A binder for this site on a Bacteroidota glycosyl transferase family 28 C-terminal domain-containing protein faced two kinds of chemistry. The target's helices presented hydrophobic side chains to be covered, while nearby loops presented polar groups, which are costly to bury without hydrogen-bond partners. All structures and outcomes here were computed, not measured, with each effect judged by comparing predicted interfaces.

Target sequence: MKIFVVVGTQEPFDRMVKAIDIWARNNSTHSIFAQISSAEYKPESLRFTDFISPELFDQHFKDADLIVSHAGMGTIISALRLSKPIIVMPRLAALHEHRNDHQLATAKSFEKLGYVKAVYSEEELNNALDAAEHIIPAAEIGPGASVQLINTIKNFIDKS

Starting minibinder: MNLSKEQQKELLREMLKIIKKDFKGDAAITALVELLIFLQENLGFDFDGEELDEIIFEEFFNN

Modelled complex:
């Protein structure tokens, strides 16, 4: 299984990366590549880069069988567009991983609708990774936005 | 469409306000997903990931 790990561009996410690194030690049949930002923790059981160009990001994203990510909206939307199964772990303000809990709100809301598999601890992340071949990608987003939403967008553009 | 980055963010903020007003609960989340996909695929919007997350939190979850 090809796994692409995404932490975002501005902050490391050592809690998630370390948990994946430990898991990978006993699951060596997977190909794991991680974008880890400026992390001090350097994984030993997976390949990584601090930063990645948009072109290489897209290539890794399209080639992956599974995305494992922080709960950033951009990454989640990309997974939905490409019908990629995705596990998200939200950054937590209580652990000083983010300024607020916006990722927690995203993870909870999107898991409720089946858009993502959300994990909130290292143990839950390990369990989700062990069951990763059973994670079903969300259904493709329908062929178009609702008429109401489309008309609202058009009206805003016309007034601008 | 040739909206500046600031104009793209303003459109996003206004649309999020409308979704929150007109949609409830789970339907609002579905509309959010549809909006973001539409803006990116049909209008070519390109949001910075951290800015996107902040705008959504401010207008959609925190408001």
């Amino acid at each position: 299984m090809k796994i692409f790990v995404v932490v975002g561009t501005q902050e490391p996410f050592d809690r998630m990366v370390k948990a994946i690194d430990i898991w990978a030690r006993n699951n060596s049949t997977h190909s794991i590549f991680a974008q880890i930002s400026s992390a001090e923790y350097k994984p030993e059981s997976l390949r990584f880069t601090d930063f990645i160009s948009p072109e290489l990001f897209d290539q890794h994203f399209k080639d992956a069988d599974l995305i494992v990510s922080h709960a950033g909206m951009g990454t989640i939307i990309s997974a939905l567009r490409l019908s990629k199964p995705i596990i998200v772990m939200p950054r937590l303000a209580a652990l000083h991983e983010h300024r607020n809990d916006h990722q927690l709100a995203t993870a909870k809301s999107f898991e409720k609708l089946g858009y993502v598999k959300a994990v909130y601890s290292e143990e839950e992340l390990n369990n989700a990774l062990d069951a990763a071949e059973h994670i079903i990608p969300a259904a493709e987003i329908g062929p178009g936005a609702s008429v109401q939403l489309i008309n609202t967008i058009k009206n805003f553009i016309d007034k601008s | 469409m040739n909206l500046s980055k600031e104009q793209q963010k303003e459109l996003l903020r206004e649309m999020l306000k409308i979704i929150k007003k007109d949609f409830k609960g789970d339907a609002a989340i579905t509309a959010l997903v549809e909006l973001l996909i539409f803006l990116q695929e049909n209008l070519g919007f390109d949001f910075d990931g951290e800015e996107l997350d902040e705008i959504i939190f401010e207008e959609f979850f925190n408001n």

In the starting model, the binder's first helix lay against target Leu149, Thr152, Ile153 and Phe156. Its second covered target Ile77, Arg81, Phe110 and Leu113, and its third reached target Gln10, Met73 and His102. Each step mutated the best design so far.

## Step 1: Positions 15, 37 and 53

M15W/I37M/D53Y was predicted to impair binding. Binder Tyr53 gave up aspartate's hydrogen bond to the target's Met73 backbone for bonds to its His102 backbone and Thr106. The tryptophan exchanged target Thr152 for Phe156, and the methionine left target Ile141. Binder Glu41 also lost its salt bridge to target Arg81. No single mutation could be blamed.

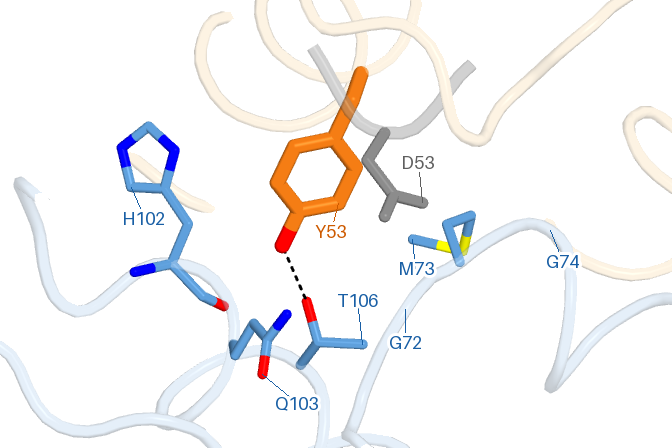
D53Y near target Met73, His102 and Thr106, with the old side chain gray, the new one orange and target residues blue. Only one of the repeated predictions is pictured each time, with dashes for its possible hydrogen bonds; the text counts only contacts that most of the models share.

## Step 2: Positions 15, 53 and 61

M15T/D53T/F61L was predicted to be neutral. The binder shifted, its Thr15 meeting target Leu149 and Ile153, while its Thr53 and Leu61 only grazed target Met73. New contacts along the first helix may have offset the lost hydrogen bond at position 53.

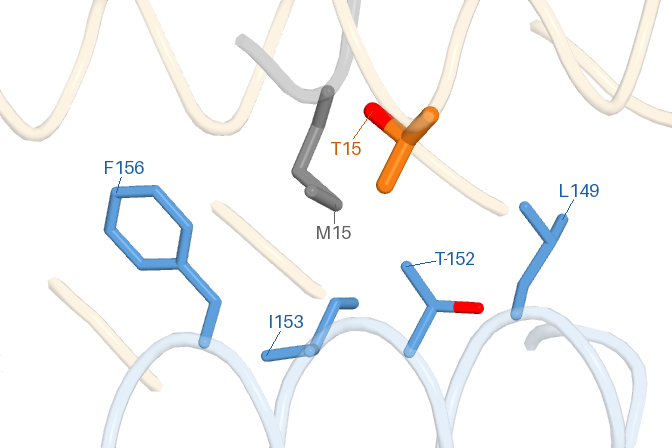
M15T beside target Leu149, Thr152 and Ile153.

## Step 3: Positions 40, 50 and 57

Q40D/E50Y/F57W left predicted binding about the same. Binder Asp40 formed a salt bridge with target Arg81, and binder Tyr50 hydrogen-bonded to target Arg99. The tryptophan covered target Asn100 and His102, as phenylalanine had. The new polar contacts perhaps only repaid the cost of displacing water.

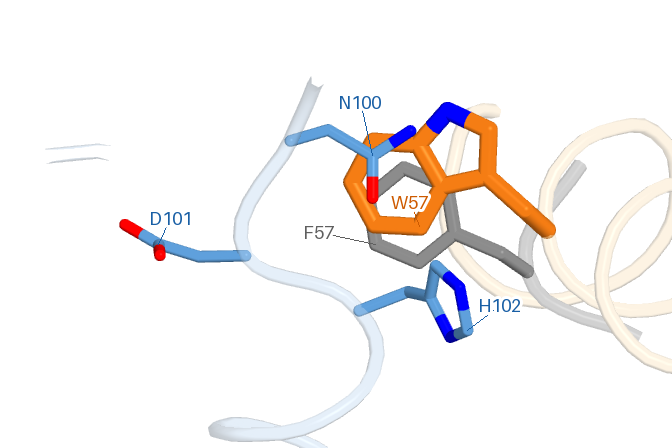
F57W with target Asn100, Asp101 and His102.

## Step 4: Positions 32 to 34

L32A/V33F/E34L was predicted to be strongly deleterious. The binder could not be placed reliably, leaving no new contacts to interpret. Its Val33 had nestled among target Ile77, Phe110, Tyr115 and Ile141, where a phenyl ring may not have fitted, although either accompanying mutation could have contributed.

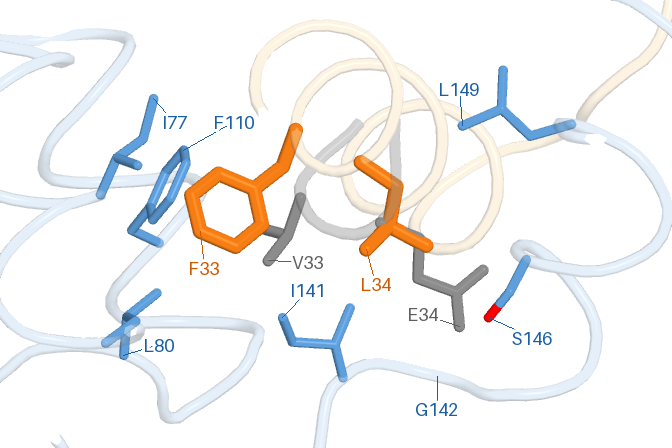
V33F/E34L among target Ile77, Phe110, Ile141 and Leu149.

## Step 5: Positions 15, 30 and 49

M15E/T30V/G49D was predicted to improve binding and was carried forward. In the binder's third helix, Gly49 had lacked a steady partner. Aspartate there hydrogen-bonded to target His70 and Thr75 and to the backbone of Gly74 and Thr75, plausibly because backbone amides suit a carboxylate. Binder Glu15 added a hydrogen bond to target Thr152, while the valine stayed peripheral. This step alone could not apportion the gain.

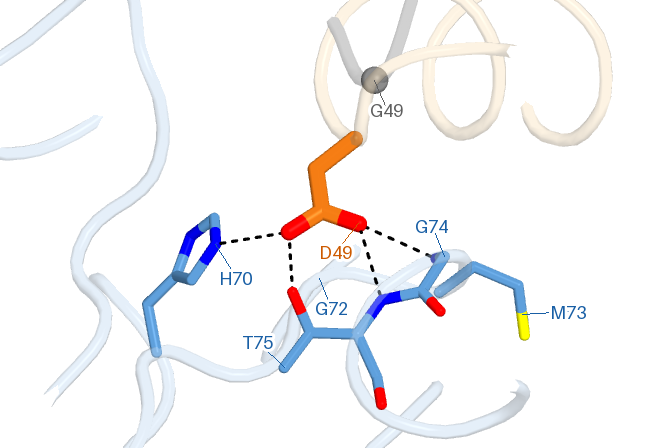
G49D beside target His70, Gly74 and Thr75.

## Step 6: Position 36

L36R gave a far poorer predicted binder. From the second helix, arginine lay against target Met73 and Ile77 just as leucine had, probably burying a charge on a hydrophobic patch. Binder Val33 also traded target Tyr115 for Ile141.

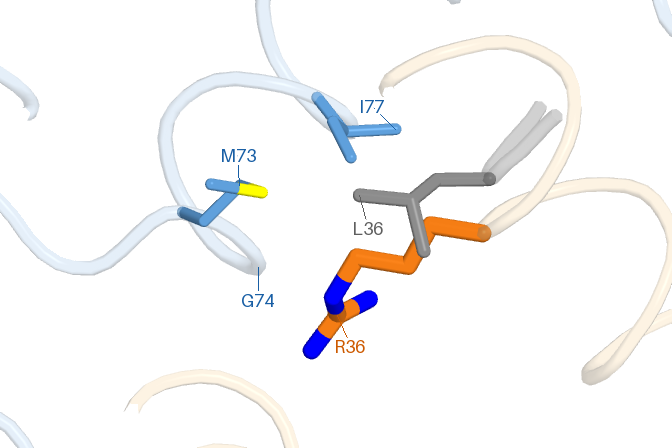
L36R against target Met73 and Ile77.

## Step 7: Position 7

Q7M was predicted to be neutral. Binder Gln7, in the first helix, had only brushed target Phe156 and Ser160. Methionine rested more fully on that serine, but a contact at the very end of the target chain apparently added little.

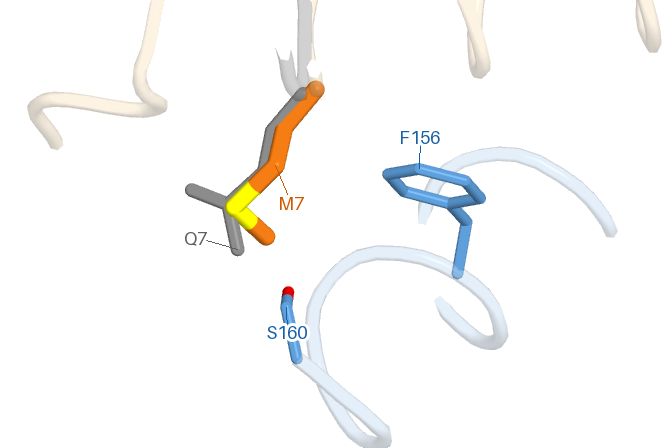
Q7M near target Phe156 and Ser160.

## Step 8: Position 49

D49E made little difference to predicted binding. Glutamate preserved the hydrogen bonds to target His70, Gly74 and Thr75, suggesting that the site accepted a carboxylate at either length. Binder Glu50 lost its bonds to target Thr9 without evident penalty.

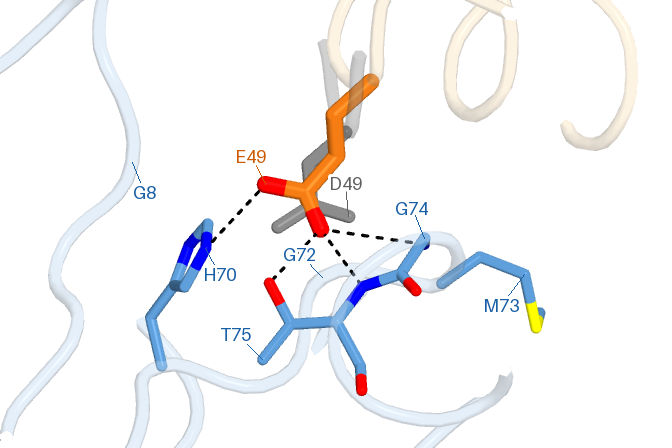
D49E with target His70, Gly74 and Thr75.

## Step 9: Position 56

I56F was an equivalent predicted binder. In the binder's last loop, the ring retained target Met73 and reached His102. However, binder Asp53 and Phe57 stopped resting on that histidine, so gains and losses may have cancelled.

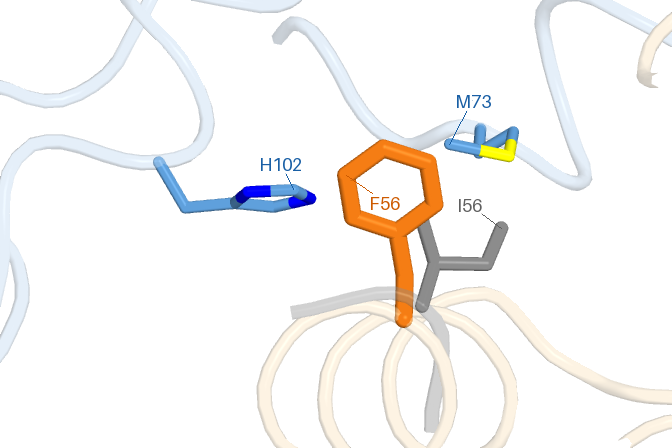
I56F beside target Met73 and His102.

## Step 10: Position 7 again

Q7P left predicted binding essentially unchanged. Proline settled against target Phe156, which glutamine had merely skimmed. Together with the methionine result, this suggested a tolerant position at the rim.

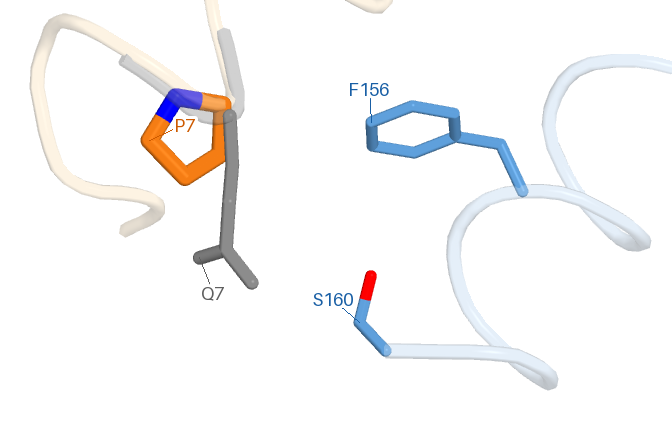
Q7P near target Phe156 and Ser160.

## Step 11: Positions 3, 14 and 41

L3M/E14D/E41K was predicted to be neutral. Binder Met3 added a contact with target Ile157, while the shorter aspartate drew back from target Phe156. Reversing the charge at position 41 removed the salt bridge to target Arg81, which was therefore either of little value or compensated.

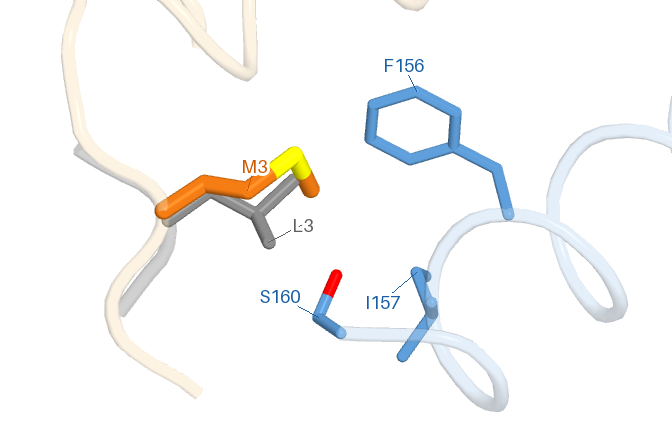
L3M with target Phe156 and Ile157.

## Step 12: Positions 7, 18 and 49

Q7E/I18R/D49L was predicted to diminish binding greatly. Binder Leu49 touched the target's Phe57 and Gly74 but could make none of aspartate's side-chain hydrogen bonds. Binder Arg18 largely abandoned isoleucine's contacts with target Gln148, Leu149 and Thr152, and the glutamate found no steady partner. Both polar and packing losses may have mattered.

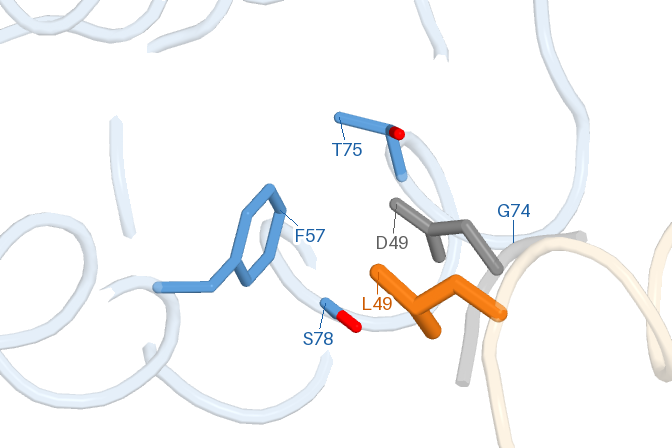
D49L near target Phe57, Gly74 and Thr75, with the old binder laid onto the new pose.

## Step 13: Positions 29, 38 and 54

I29Y/F38Y/E54D was predicted to neither improve nor impair binding. Binder Tyr29 kept target Ser109 and Phe110 but lost Leu113, and binder Tyr38 matched phenylalanine's contacts with target Ala145, Ile150 and Ile153. A new salt bridge from binder Asp54 to target Arg99 came with no net gain.

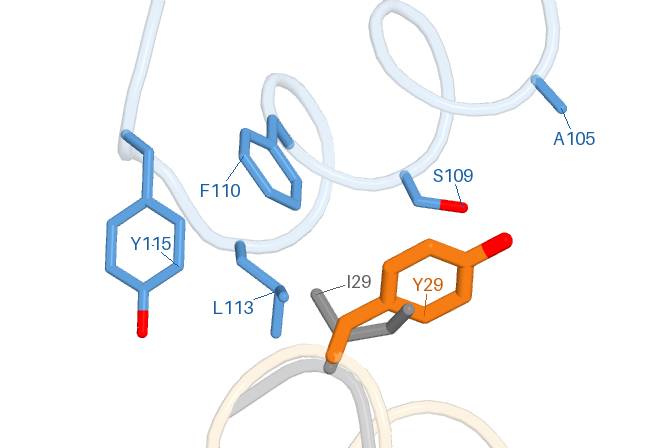
I29Y beside target Ser109, Phe110 and Leu113.

## Step 14: Positions 15, 37 and 49

E15Y/I37M/D49T yielded a poorer predicted binder. Although polar, binder Thr49 held none of aspartate's contacts, hinting that a hydroxyl could not replace the carboxylate. The tyrosine also forfeited the hydrogen bond to target Thr152, and the methionine again left target Ile141, so the cause remained uncertain.

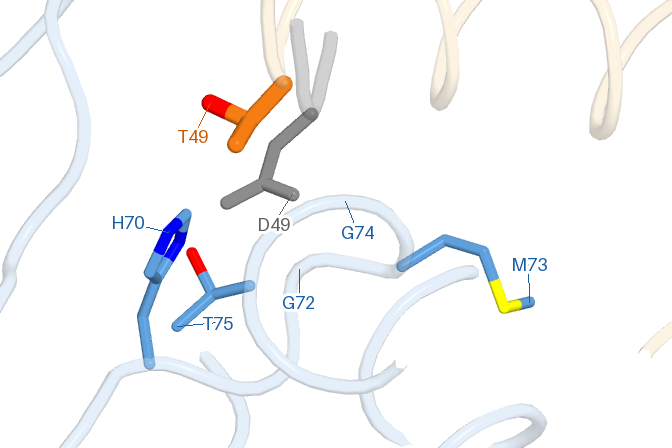
D49T near target His70, Gly74 and Thr75.

## Step 15: Position 49 again

D49A was predicted to impair binding. Alanine lost the whole network with target His70, Gly74 and Thr75, and neighboring binder Glu50 lost its bonds to the backbone of target Thr9 and Gln10. This mutation isolated the aspartate side chain, supporting its part in the gain at step 5.

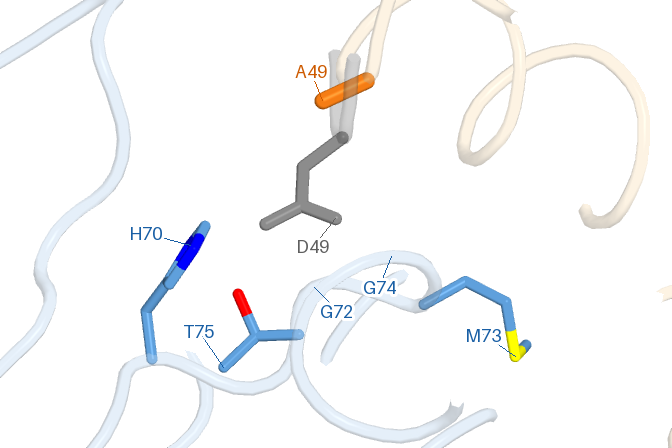
D49A with target His70, Gly74 and Thr75.

## Step 16: Position 40

Q40A was predicted to be beneficial and joined the best design so far. Alanine, in the second helix, gave up glutamine's hydrogen bond to target Arg81 but still touched that residue, and binder Ile37 gained contact with target Ile77. The smaller, helix-favoring side chain may have let the helix seat more snugly.

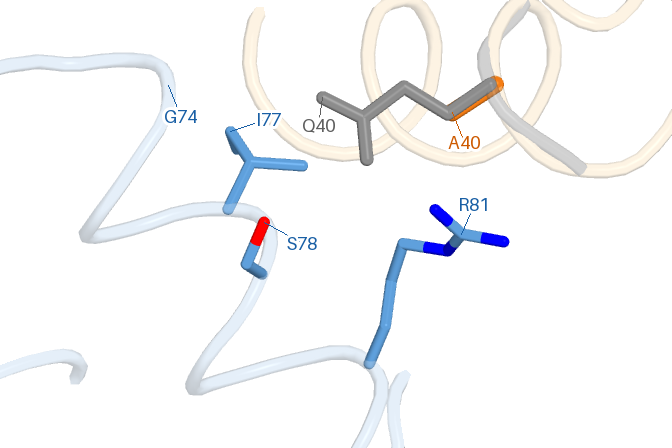
Q40A beside target Ile77 and Arg81.

## Step 17: Positions 29, 57 and 59

I29P/F57A/E59D was predicted to boost binding greatly and was kept. Binder Pro29 retained only target Leu113 among isoleucine's partners, binder Ala57 left target Asn100 and scarcely reached His102, and position 59 still had no steady partner. Elsewhere, binder Phe23, Val30 and Leu32 gained contacts with target Leu149, Leu113 and Met73, respectively. The mutated residues' own contacts did not explain the result. Removing bulk may have allowed a better overall fit, but no mutation was tested alone.

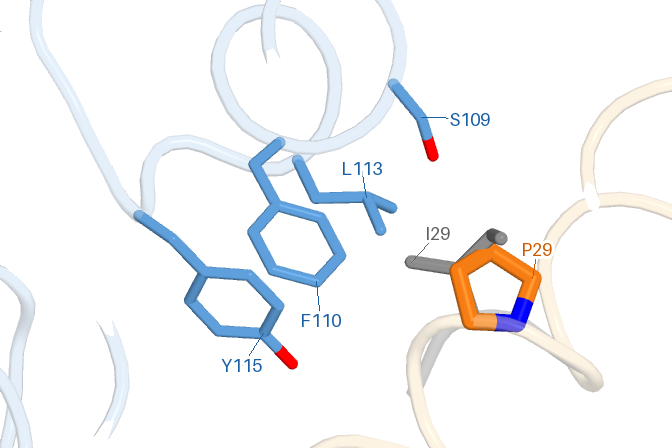
I29P near target Ser109, Phe110 and Leu113.

## What the predictions favored

The best design overall carried M15E/I29P/T30V/Q40A/G49D/F57A/E59D. It was a far better predicted binder than the start, with a confidently modelled interface.

Final sequence: MNLSKEQQKELLREELKIIKKDFKGDAAPVALVELLIFLAENLGFDFDDEELDEIIAEDFFNN

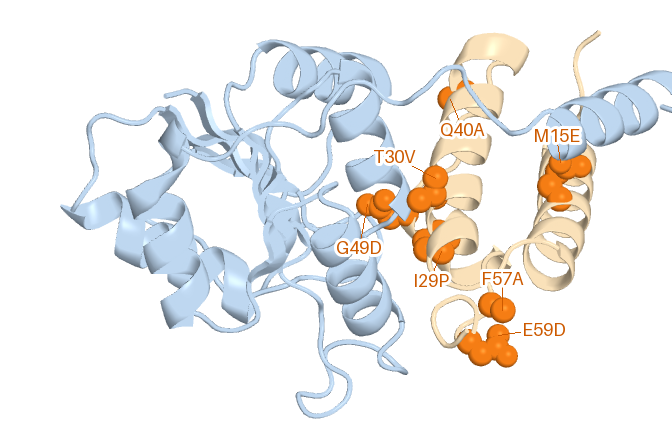
The final complex, with the target pale blue, the binder pale orange and side chains that differ from the start as orange spheres.

The predictions favored a broad hydrophobic face joined to a polar anchor. Binder Leu11, Ile18, Ile19 and Phe38 covered the target helix bearing Leu149, Ile153 and Phe156. Binder Val33, Leu36 and Ile37 gathered around target Ile77, and binder Leu52, Ile56 and Phe61 around target Met73. The anchor was a carboxylate at binder position 49, either aspartate or glutamate, facing target His70, Gly74 and Thr75.

Alanine was favored at binder position 40, as were Pro29, Ala57 and Asp59 in combination, whereas mutations at position 7 and sets that added salt bridges brought little. The predictions argued against arginine at position 36, against removing the carboxylate at 49 and, less certainly, against crowding position 33.